Student: The target is an LTXXQ motif family protein from Flavobacterium: MKNIIFAGLACLAFSTTMSAQQLDDSMSDERKEILMQETLKSDMILLSEYVDFDGTQEENLKSFLQLRMELLNDSTISKEEKAALKKGLGKKFLSLLNEGQIEKLKTNQELFEKFTK

The starting nanobody is: QVQLQESGGGLVQAGGSLRLSCAASGNVSGIRSRGWYRQAPGKEREFVAGIFLRFPVQADSVKGRFTISRDNAKNTVYLQMNSLKPEDTAVYYCAARLKGAEDPYWGQGTQVTVSS

Co-folded model of the target and the binder:
Amino acid sequence: MKNIIFAGLACLAFSTTMSAQQLDDSMSDERKEILMQETLKSDMILLSEYVDFDGTQEENLKSFLQLRMELLNDSTISKEEKAALKKGLGKKFLSLLNEGQIEKLKTNQELFEKFTK
Amino acid sequence: QVQLQESGGGLVQAGGSLRLSCAASGNVSGIRSRGWYRQAPGKEREFVAGIFLRFPVQADSVKGRFTISRDNAKNTVYLQMNSLKPEDTAVYYCAARLKGAEDPYWGQGTQVTVSS
């Protein structure tokens, strides 16, 4: 399950270029939606271990991460467009956190870079 | 089919501003993103700015100077270009991407010329 989620995200960058026909199940809209929702849940759990969300912050972050996954998984967006998009998404992610929360998140460099690069 | 019509190009002095418009018509319900590209003579077409599922982005080369926006009632996107420089001189193209389409739809282009 964790490997499928990471392979899905990492493979969006490589597996989409490696094969438009990689796996029948991985190309299903229903399967993609399931994987995206599992990834969202897992990411929110991991983030909550480093950042105490308050008020509407958790809801705003969930909505943003859902949008982010939809955009990064969109194969019709060109490589140049995705590069600009990733940069903008990273800045938006940081804008949803205060400086104390950002400092805590940086103690997990891998998780921090997942959302800022 | 989707048709894109650019307008608002022209000649402007350095430091000036222009606002480009791109009106979409036809079967617009499937548009997922709209954006602006530009191509200077002898150069490859490059991304300038786009709106992807309501999320706007700009290329680094124009960040802070150009702003993309939309008017959904008119099916139109705008590119507000401020602090124009001679290196912004190019033909500017509107593009729209539809769900499931392999290639974007392109407008015919509008010339922007920035004099020093």

Tutor: The structures and outcomes we discuss are all computed predictions, not measurements.

Student: Numbering sequentially along each chain, how do serine in place of the binder's Arg32 and arginine in place of its Leu53 look for binding?

Tutor: Promising: predicted binding improves. Position 32, in CDR1, gives up a salt bridge to target Asp74. In CDR2, Arg53 forms one with target Glu70, which leucine only packed against, and still touches target Leu71. That charge pairing may explain the gain, though the changes come together. Both enter the parent sequence, the best design so far.

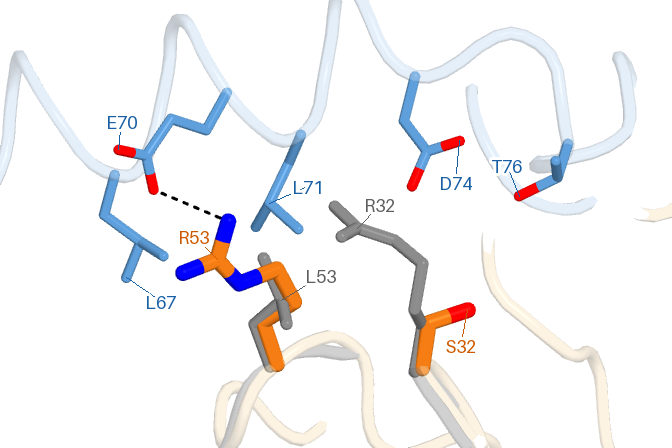
Positions 32 and 53 change to serine and arginine near target Glu70 and Asp74, with old side chains gray, new ones orange and target residues blue. Dashes in these pictures mark polar contacts in a single prediction; the discussion ignores those that don't recur across predictions.

Student: Assess whether tyrosine in place of Phe52, tyrosine in place of Leu98 and lysine in place of Gly100 damage binding.

Tutor: They do; predicted binding suffers. Tyr52 adds a hydrogen bond to target Glu81, and Lys100 in CDR3 pairs with target Asp29. However, framework Phe47 loses its hold on target Glu80 and Ala84, which may outweigh both additions. As after any loss, the parent sequence stays.

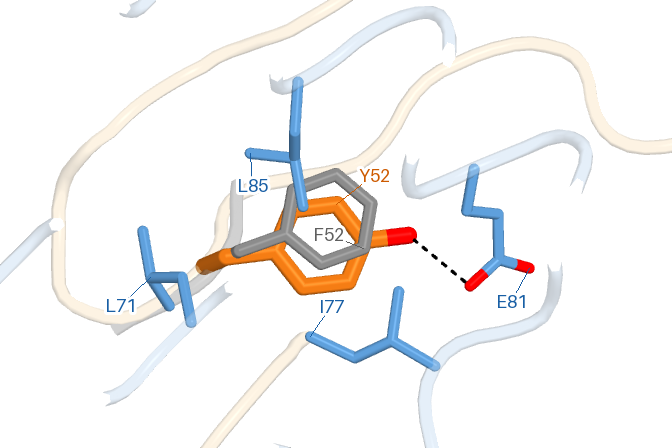
Tyrosine replaces Phe52 near target Ile77, Glu81 and Leu85.

Student: True or false: lysine in place of Arg53, methionine in place of Phe55 and lysine in place of Gly100 would favor binding.

Tutor: False; they are predicted to disfavor it. Lys53 keeps the bridge to target Glu70, and Lys100 finds no lasting partner. Phe55 in CDR2 spans target Leu67, Leu85, Gly88, Leu89 and Lys92, whereas methionine reaches only Gly88 and Leu89, so thinner hydrophobic packing is a plausible cause.

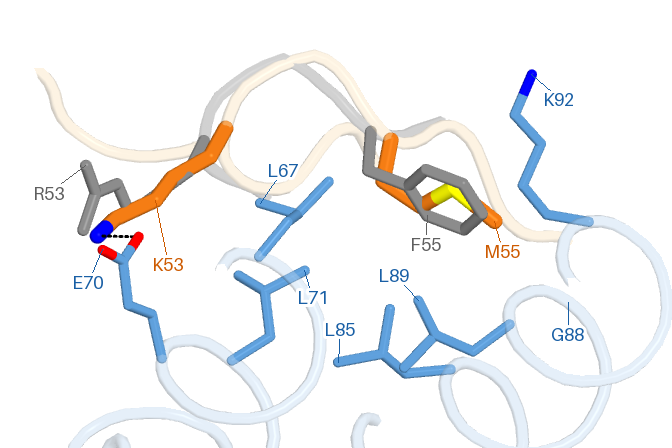
Lysine replaces Arg53 and methionine replaces Phe55 near target Glu70 and Leu89.

Student: Does the variant with valine in place of Ser32 and glutamate in place of Arg97 gain or lose affinity?

Tutor: It loses much of its predicted affinity and has no reliable placement on the target. Ser32 only grazes target Thr76, but Arg97 in CDR3 pairs with target Glu81, which a glutamate would probably repel.

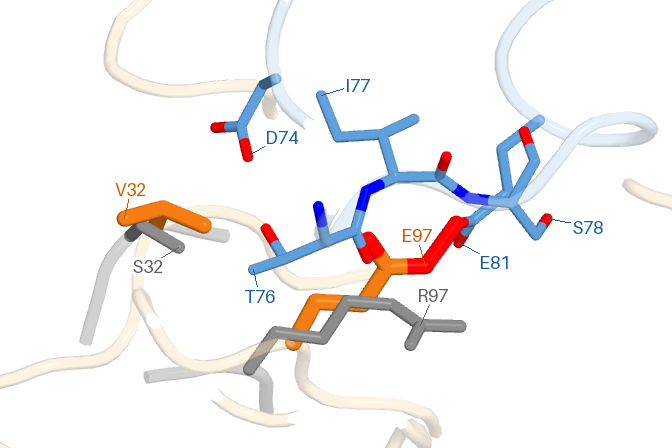
Valine replaces Ser32 and glutamate replaces Arg97 near target Thr76 and Glu81.

Student: Up, down or flat: binding with leucine in place of Phe52, asparagine in place of Phe55 and asparagine in place of Gln58?

Tutor: Sharply down in the prediction, with no trustworthy complex. In the parent sequence, Phe52 lies against target Ile77, Glu81 and Leu85. Removing both rings probably leaves that largely hydrophobic surface poorly covered.

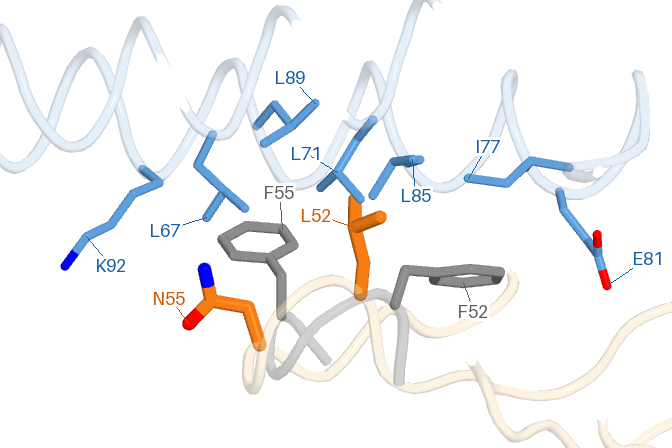
Leucine at 52 and asparagine at 55 are overlaid on the parent pose near target Ile77 and Leu85.

Student: How do asparagine in place of Phe52, leucine in place of Phe55 and proline in place of Val57 look?

Tutor: Very poor; modelled binding deteriorates greatly and the pose is uncertain. Asparagine is polar for a greasy site, and proline might distort CDR2 where Val57 meets target Ala84 and Leu85.

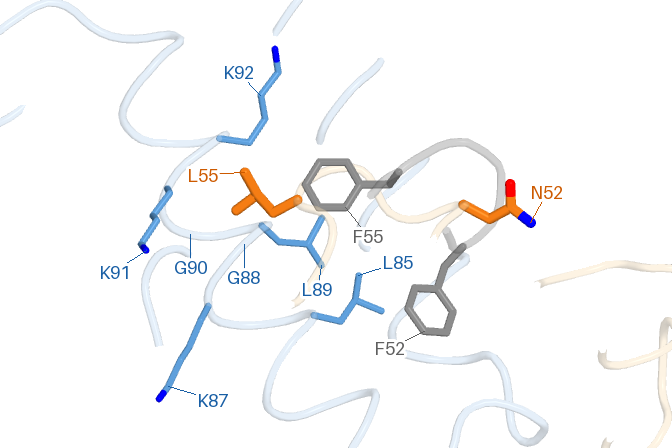
Asparagine at 52 and leucine at 55 are overlaid on the parent pose near target Leu85 and Leu89.

Student: Assess whether threonine in place of Arg53, arginine in place of Phe55 and isoleucine in place of Val57 damage binding.

Tutor: They do, severely, and no convincing complex is predicted. Likely reasons are the loss of target Glu70's charged partner and the arrival of a charge among the target's leucines.

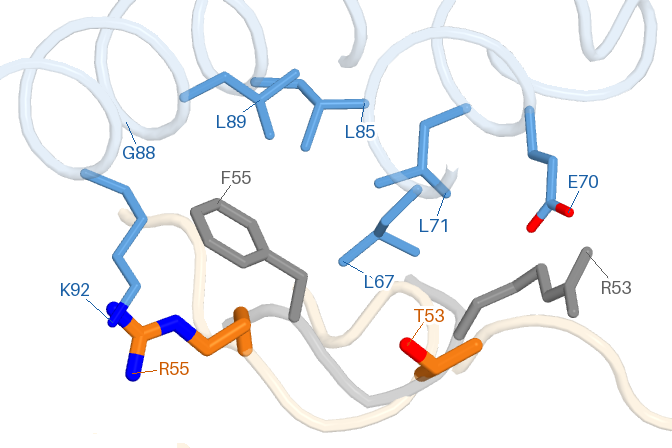
Threonine at 53 and arginine at 55 are overlaid on the parent pose near target Glu70 and Leu89.

Student: True or false: glycine in place of Arg53, tyrosine in place of Arg97 and aspartate in place of Gly100 would favor binding.

Tutor: False; expected binding is far weaker. The salt bridges to target Glu70 and Glu81 both vanish. Tyr97 rests against target Ser78 and Glu81 but offers no countercharge, and binder Phe47 lets go of target Glu80 and Glu81.

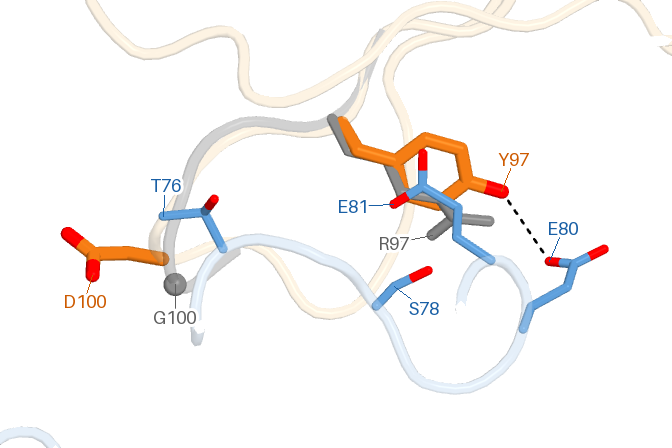
Tyrosine at 97 and aspartate at 100 appear with target Ser78 and Glu81, the parent overlaid on the new pose.

Student: Tell me whether valine in place of Arg53 with histidine in place of Arg97 gains or loses affinity.

Tutor: It loses heavily in the prediction. Val53 hardly reaches target Leu71. His97 hydrogen-bonds to target Glu81 and the Thr76 backbone, but these bonds apparently cannot replace the arginines' salt bridges.

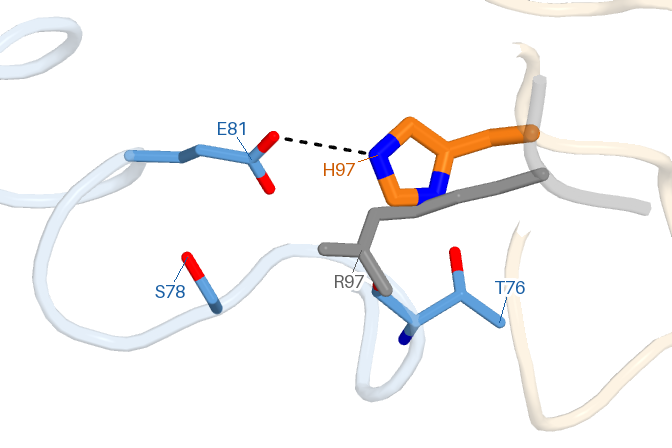
Histidine replaces Arg97 near target Thr76 and Glu81.

Student: Up, down or flat: tryptophan in place of Phe52, valine in place of Phe55 and leucine in place of Ala101?

Tutor: Computed binding goes far down. Trp52 adds contact with target Leu71, but the short Val55 misses target Gly88 and Lys92, and binder Phe47 loses target Glu80. Being hydrophobic seems insufficient without the right shape.

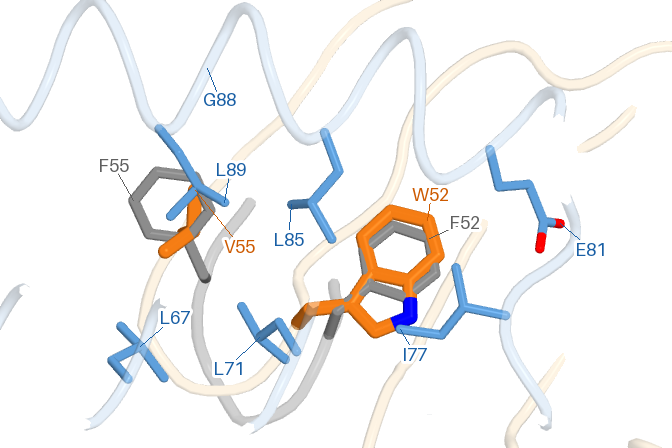
Tryptophan replaces Phe52 and valine replaces Phe55 near target Leu71 and Leu85.

Student: How does tryptophan in place of Phe55 look by itself?

Tutor: Very poor; predicted binding falls steeply, leaving no dependable pose. This single change is responsible, probably because the double ring is too bulky for the space beside target Leu85, Gly88 and Leu89.

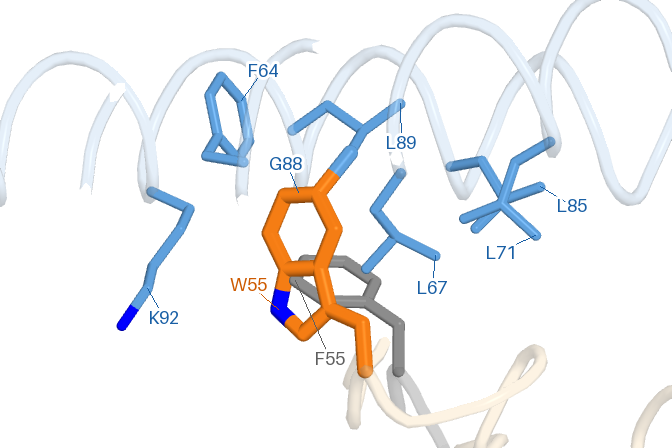
Tryptophan replaces Phe55 near target Leu85, Gly88 and Leu89.

Student: Assess whether isoleucine in place of Phe52, tyrosine in place of Arg53 and threonine in place of Phe55 damage binding.

Tutor: They do; modelled binding suffers badly. The pose is too uncertain to read new contacts, but both phenylalanines and the charge facing target Glu70 are gone at once.

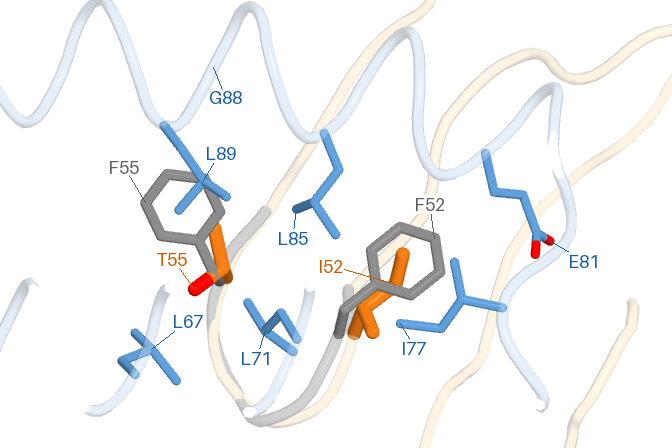
Isoleucine at 52 and threonine at 55 are overlaid on the parent pose near target Ile77 and Leu85.

Student: True or false: tryptophan in place of both Val57 and Arg97 would favor binding.

Tutor: False; the prediction is far worse, with no settled pose. Target Glu81 loses its countercharge, and a large ring at 57 may crowd the target helix at Ala84.

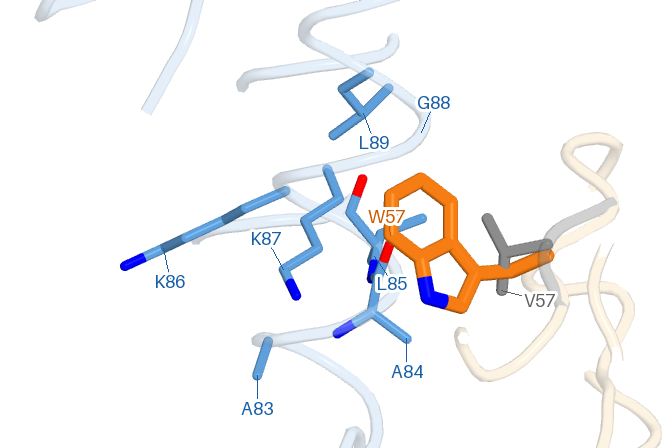
Tryptophan at 57 is overlaid on the parent pose near target Ala84 and Leu85.

Student: Is affinity gained or lost with tyrosine in place of Phe52, leucine in place of Arg53 and arginine in place of Leu98?

Tutor: Predicted affinity drops greatly. Leu53 touches target Leu67 and Leu71 but cannot pair with Glu70, and Arg98 finds no steady partner. Tyr52 again hydrogen-bonds to target Glu81 while binder Phe47 loses target Glu80, hinting that extra bulk at 52 shifts the binder.

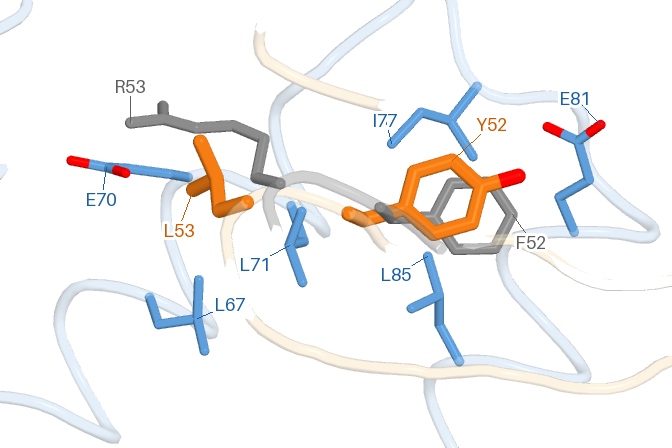
Tyrosine replaces Phe52 and leucine replaces Arg53 near target Glu70 and Glu81.

Student: Up, down or flat: threonine in place of Arg54, glutamate in place of Gln58 and alanine in place of Glu102?

Tutor: Predicted binding is up. Thr54 and Ala102 now brush target Leu67 and Thr76 respectively, while position 58 still only skims target Ala84. Such faint contacts don't explain the gain. All three changes join the parent sequence.

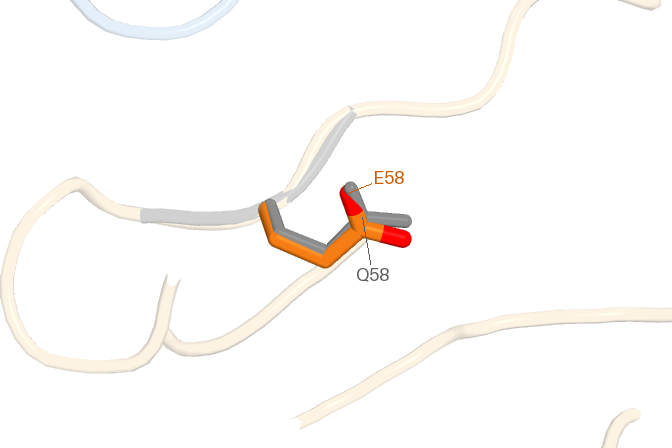
Glutamate replaces Gln58, with no target residue near enough to draw.

Student: How do alanine in place of Val57, tyrosine in place of Ala101 and leucine in place of Pro104 look?

Tutor: Promising: computed binding improves, and all three are kept. Ala57 still meets target Ala84 and Leu85, while Tyr101 and Leu104 make little or no contact. Elsewhere, binder Phe55 gains target Leu71 and binder Ala102 settles against target Thr76, though framework Tyr37 loses packing on target Glu81. The benefit may be indirect.

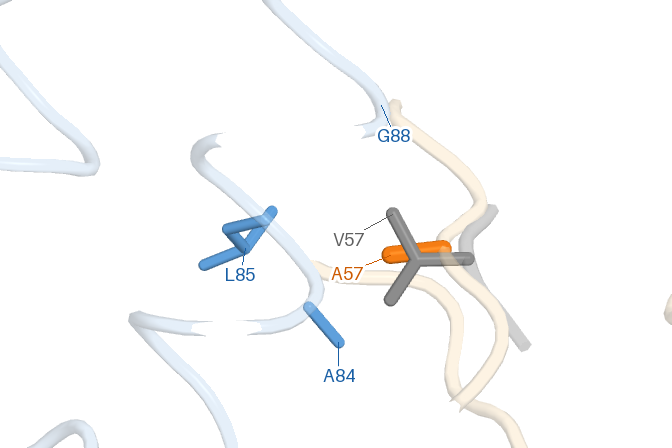
Alanine replaces Val57 near target Ala84 and Leu85.

Student: Assess whether isoleucine in place of Phe55 damages binding.

Tutor: It doesn't; predicted binding improves, and the change is kept. Ile55 retains the ring's contacts with target Leu71, Leu85, Gly88, Leu89 and Lys92 and adds Leu67, although binder Ala57 loses target Leu85. Its branched shape seems to nestle better among these leucines.

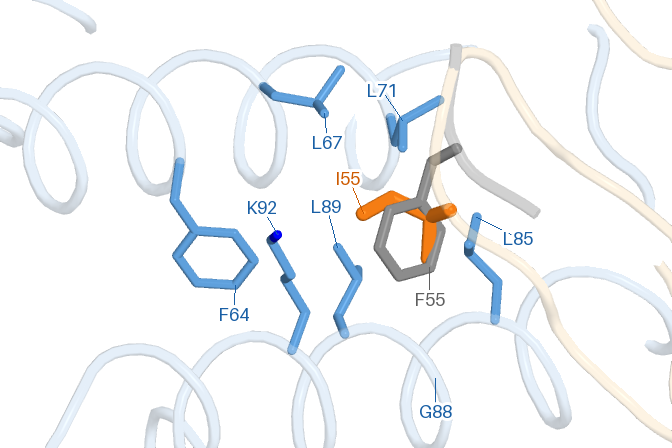
Isoleucine replaces Phe55 near target Leu67, Leu71, Leu85 and Leu89.

Student: True or false: isoleucine in place of Arg53, arginine in place of Thr54 and phenylalanine in place of Ile55 would favor binding.

Tutor: False; they are expected to weaken it. Phe55 reaches the same residues as isoleucine, and Arg54 leans on target Leu67, but Ile53 forfeits the bridge to target Glu70. That loss and the reversal at 55 probably both contribute.

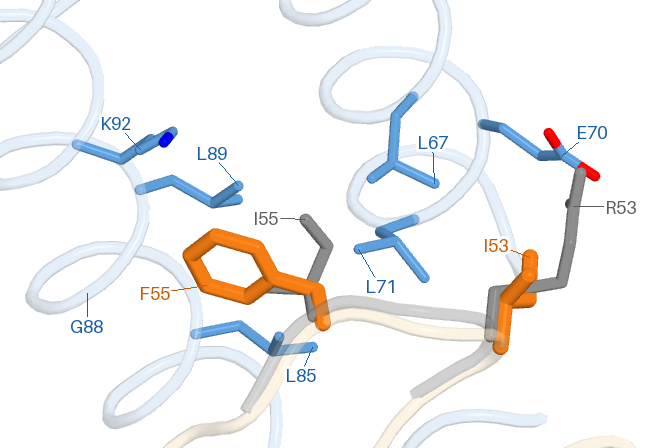
Isoleucine at 53 and phenylalanine at 55 appear near target Glu70 and Leu85, the parent overlaid on the new pose.

Student: Does the variant with arginine in place of Phe52, phenylalanine in place of Tyr101 and leucine in place of Ala102 gain or lose affinity?

Tutor: It loses a great deal of predicted affinity. Contacts at 101 and 102 stay similar, and Arg52 bridges to target Asp74 and Glu81. Yet it abandons target Leu85, binder Arg53 leaves target Leu71, and binder Phe47 loses target Ala84 and its backbone hydrogen bond to Glu80. New salt bridges apparently cannot repay that disruption.

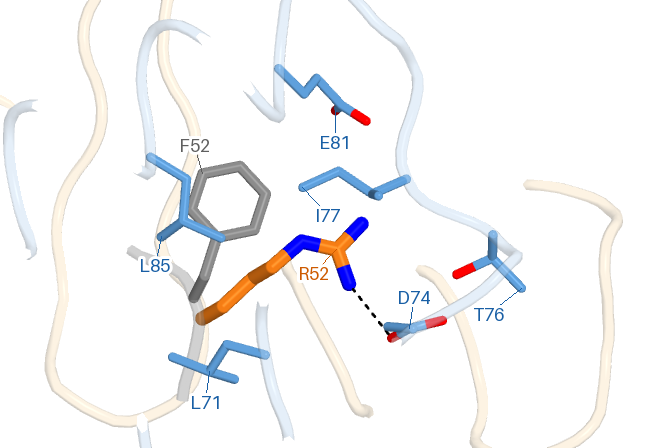
Arginine replaces Phe52 near target Asp74, Glu81 and Leu85.

Student: Which design is best overall?

Tutor: The one carrying Ser32, Arg53, Thr54, Ile55, Ala57, Glu58, Tyr101, Ala102 and Leu104. It is predicted to bind far better than the start, with a confidently modelled interface: QVQLQESGGGLVQAGGSLRLSCAASGNVSGISSRGWYRQAPGKEREFVAGIFRTIPAEADSVKGRFTISRDNAKNTVYLQMNSLKPEDTAVYYCAARLKGYADLYWGQGTQVTVSS

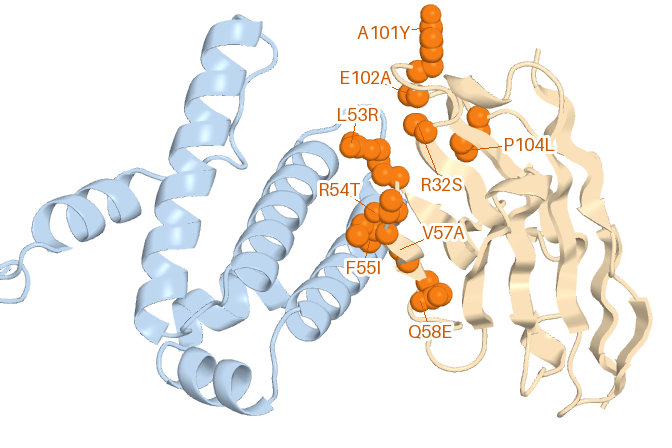
The final complex shows the target in pale blue, the binder in pale orange and the changed side chains as orange spheres.

Student: So what does this target want from a binder?

Tutor: The predictions favor a well-fitted hydrophobic center with charge pairs around it. Binder Phe52 covers target Ile77, Glu81 and Leu85, and position 55 fills the leucine patch, where isoleucine beats phenylalanine and tryptophan fares badly. Arginines at 53 and 97 pair with target Glu70 and Glu81. Every variant replacing Phe52 or either arginine loses, though always alongside other changes. Small side chains seem to suit 57 and 102, against target Ala84 and Thr76.

The framework contributes too: Tyr37 hydrogen-bonds to target Glu81, Asp60 pairs with target Lys87, and Phe47 holds target Glu80, Glu81 and Ala84. The predictions argue against extra bulk or polarity at 52 and 55, against removing those arginines, and against gaining new polar contacts at the cost of Phe47's grip.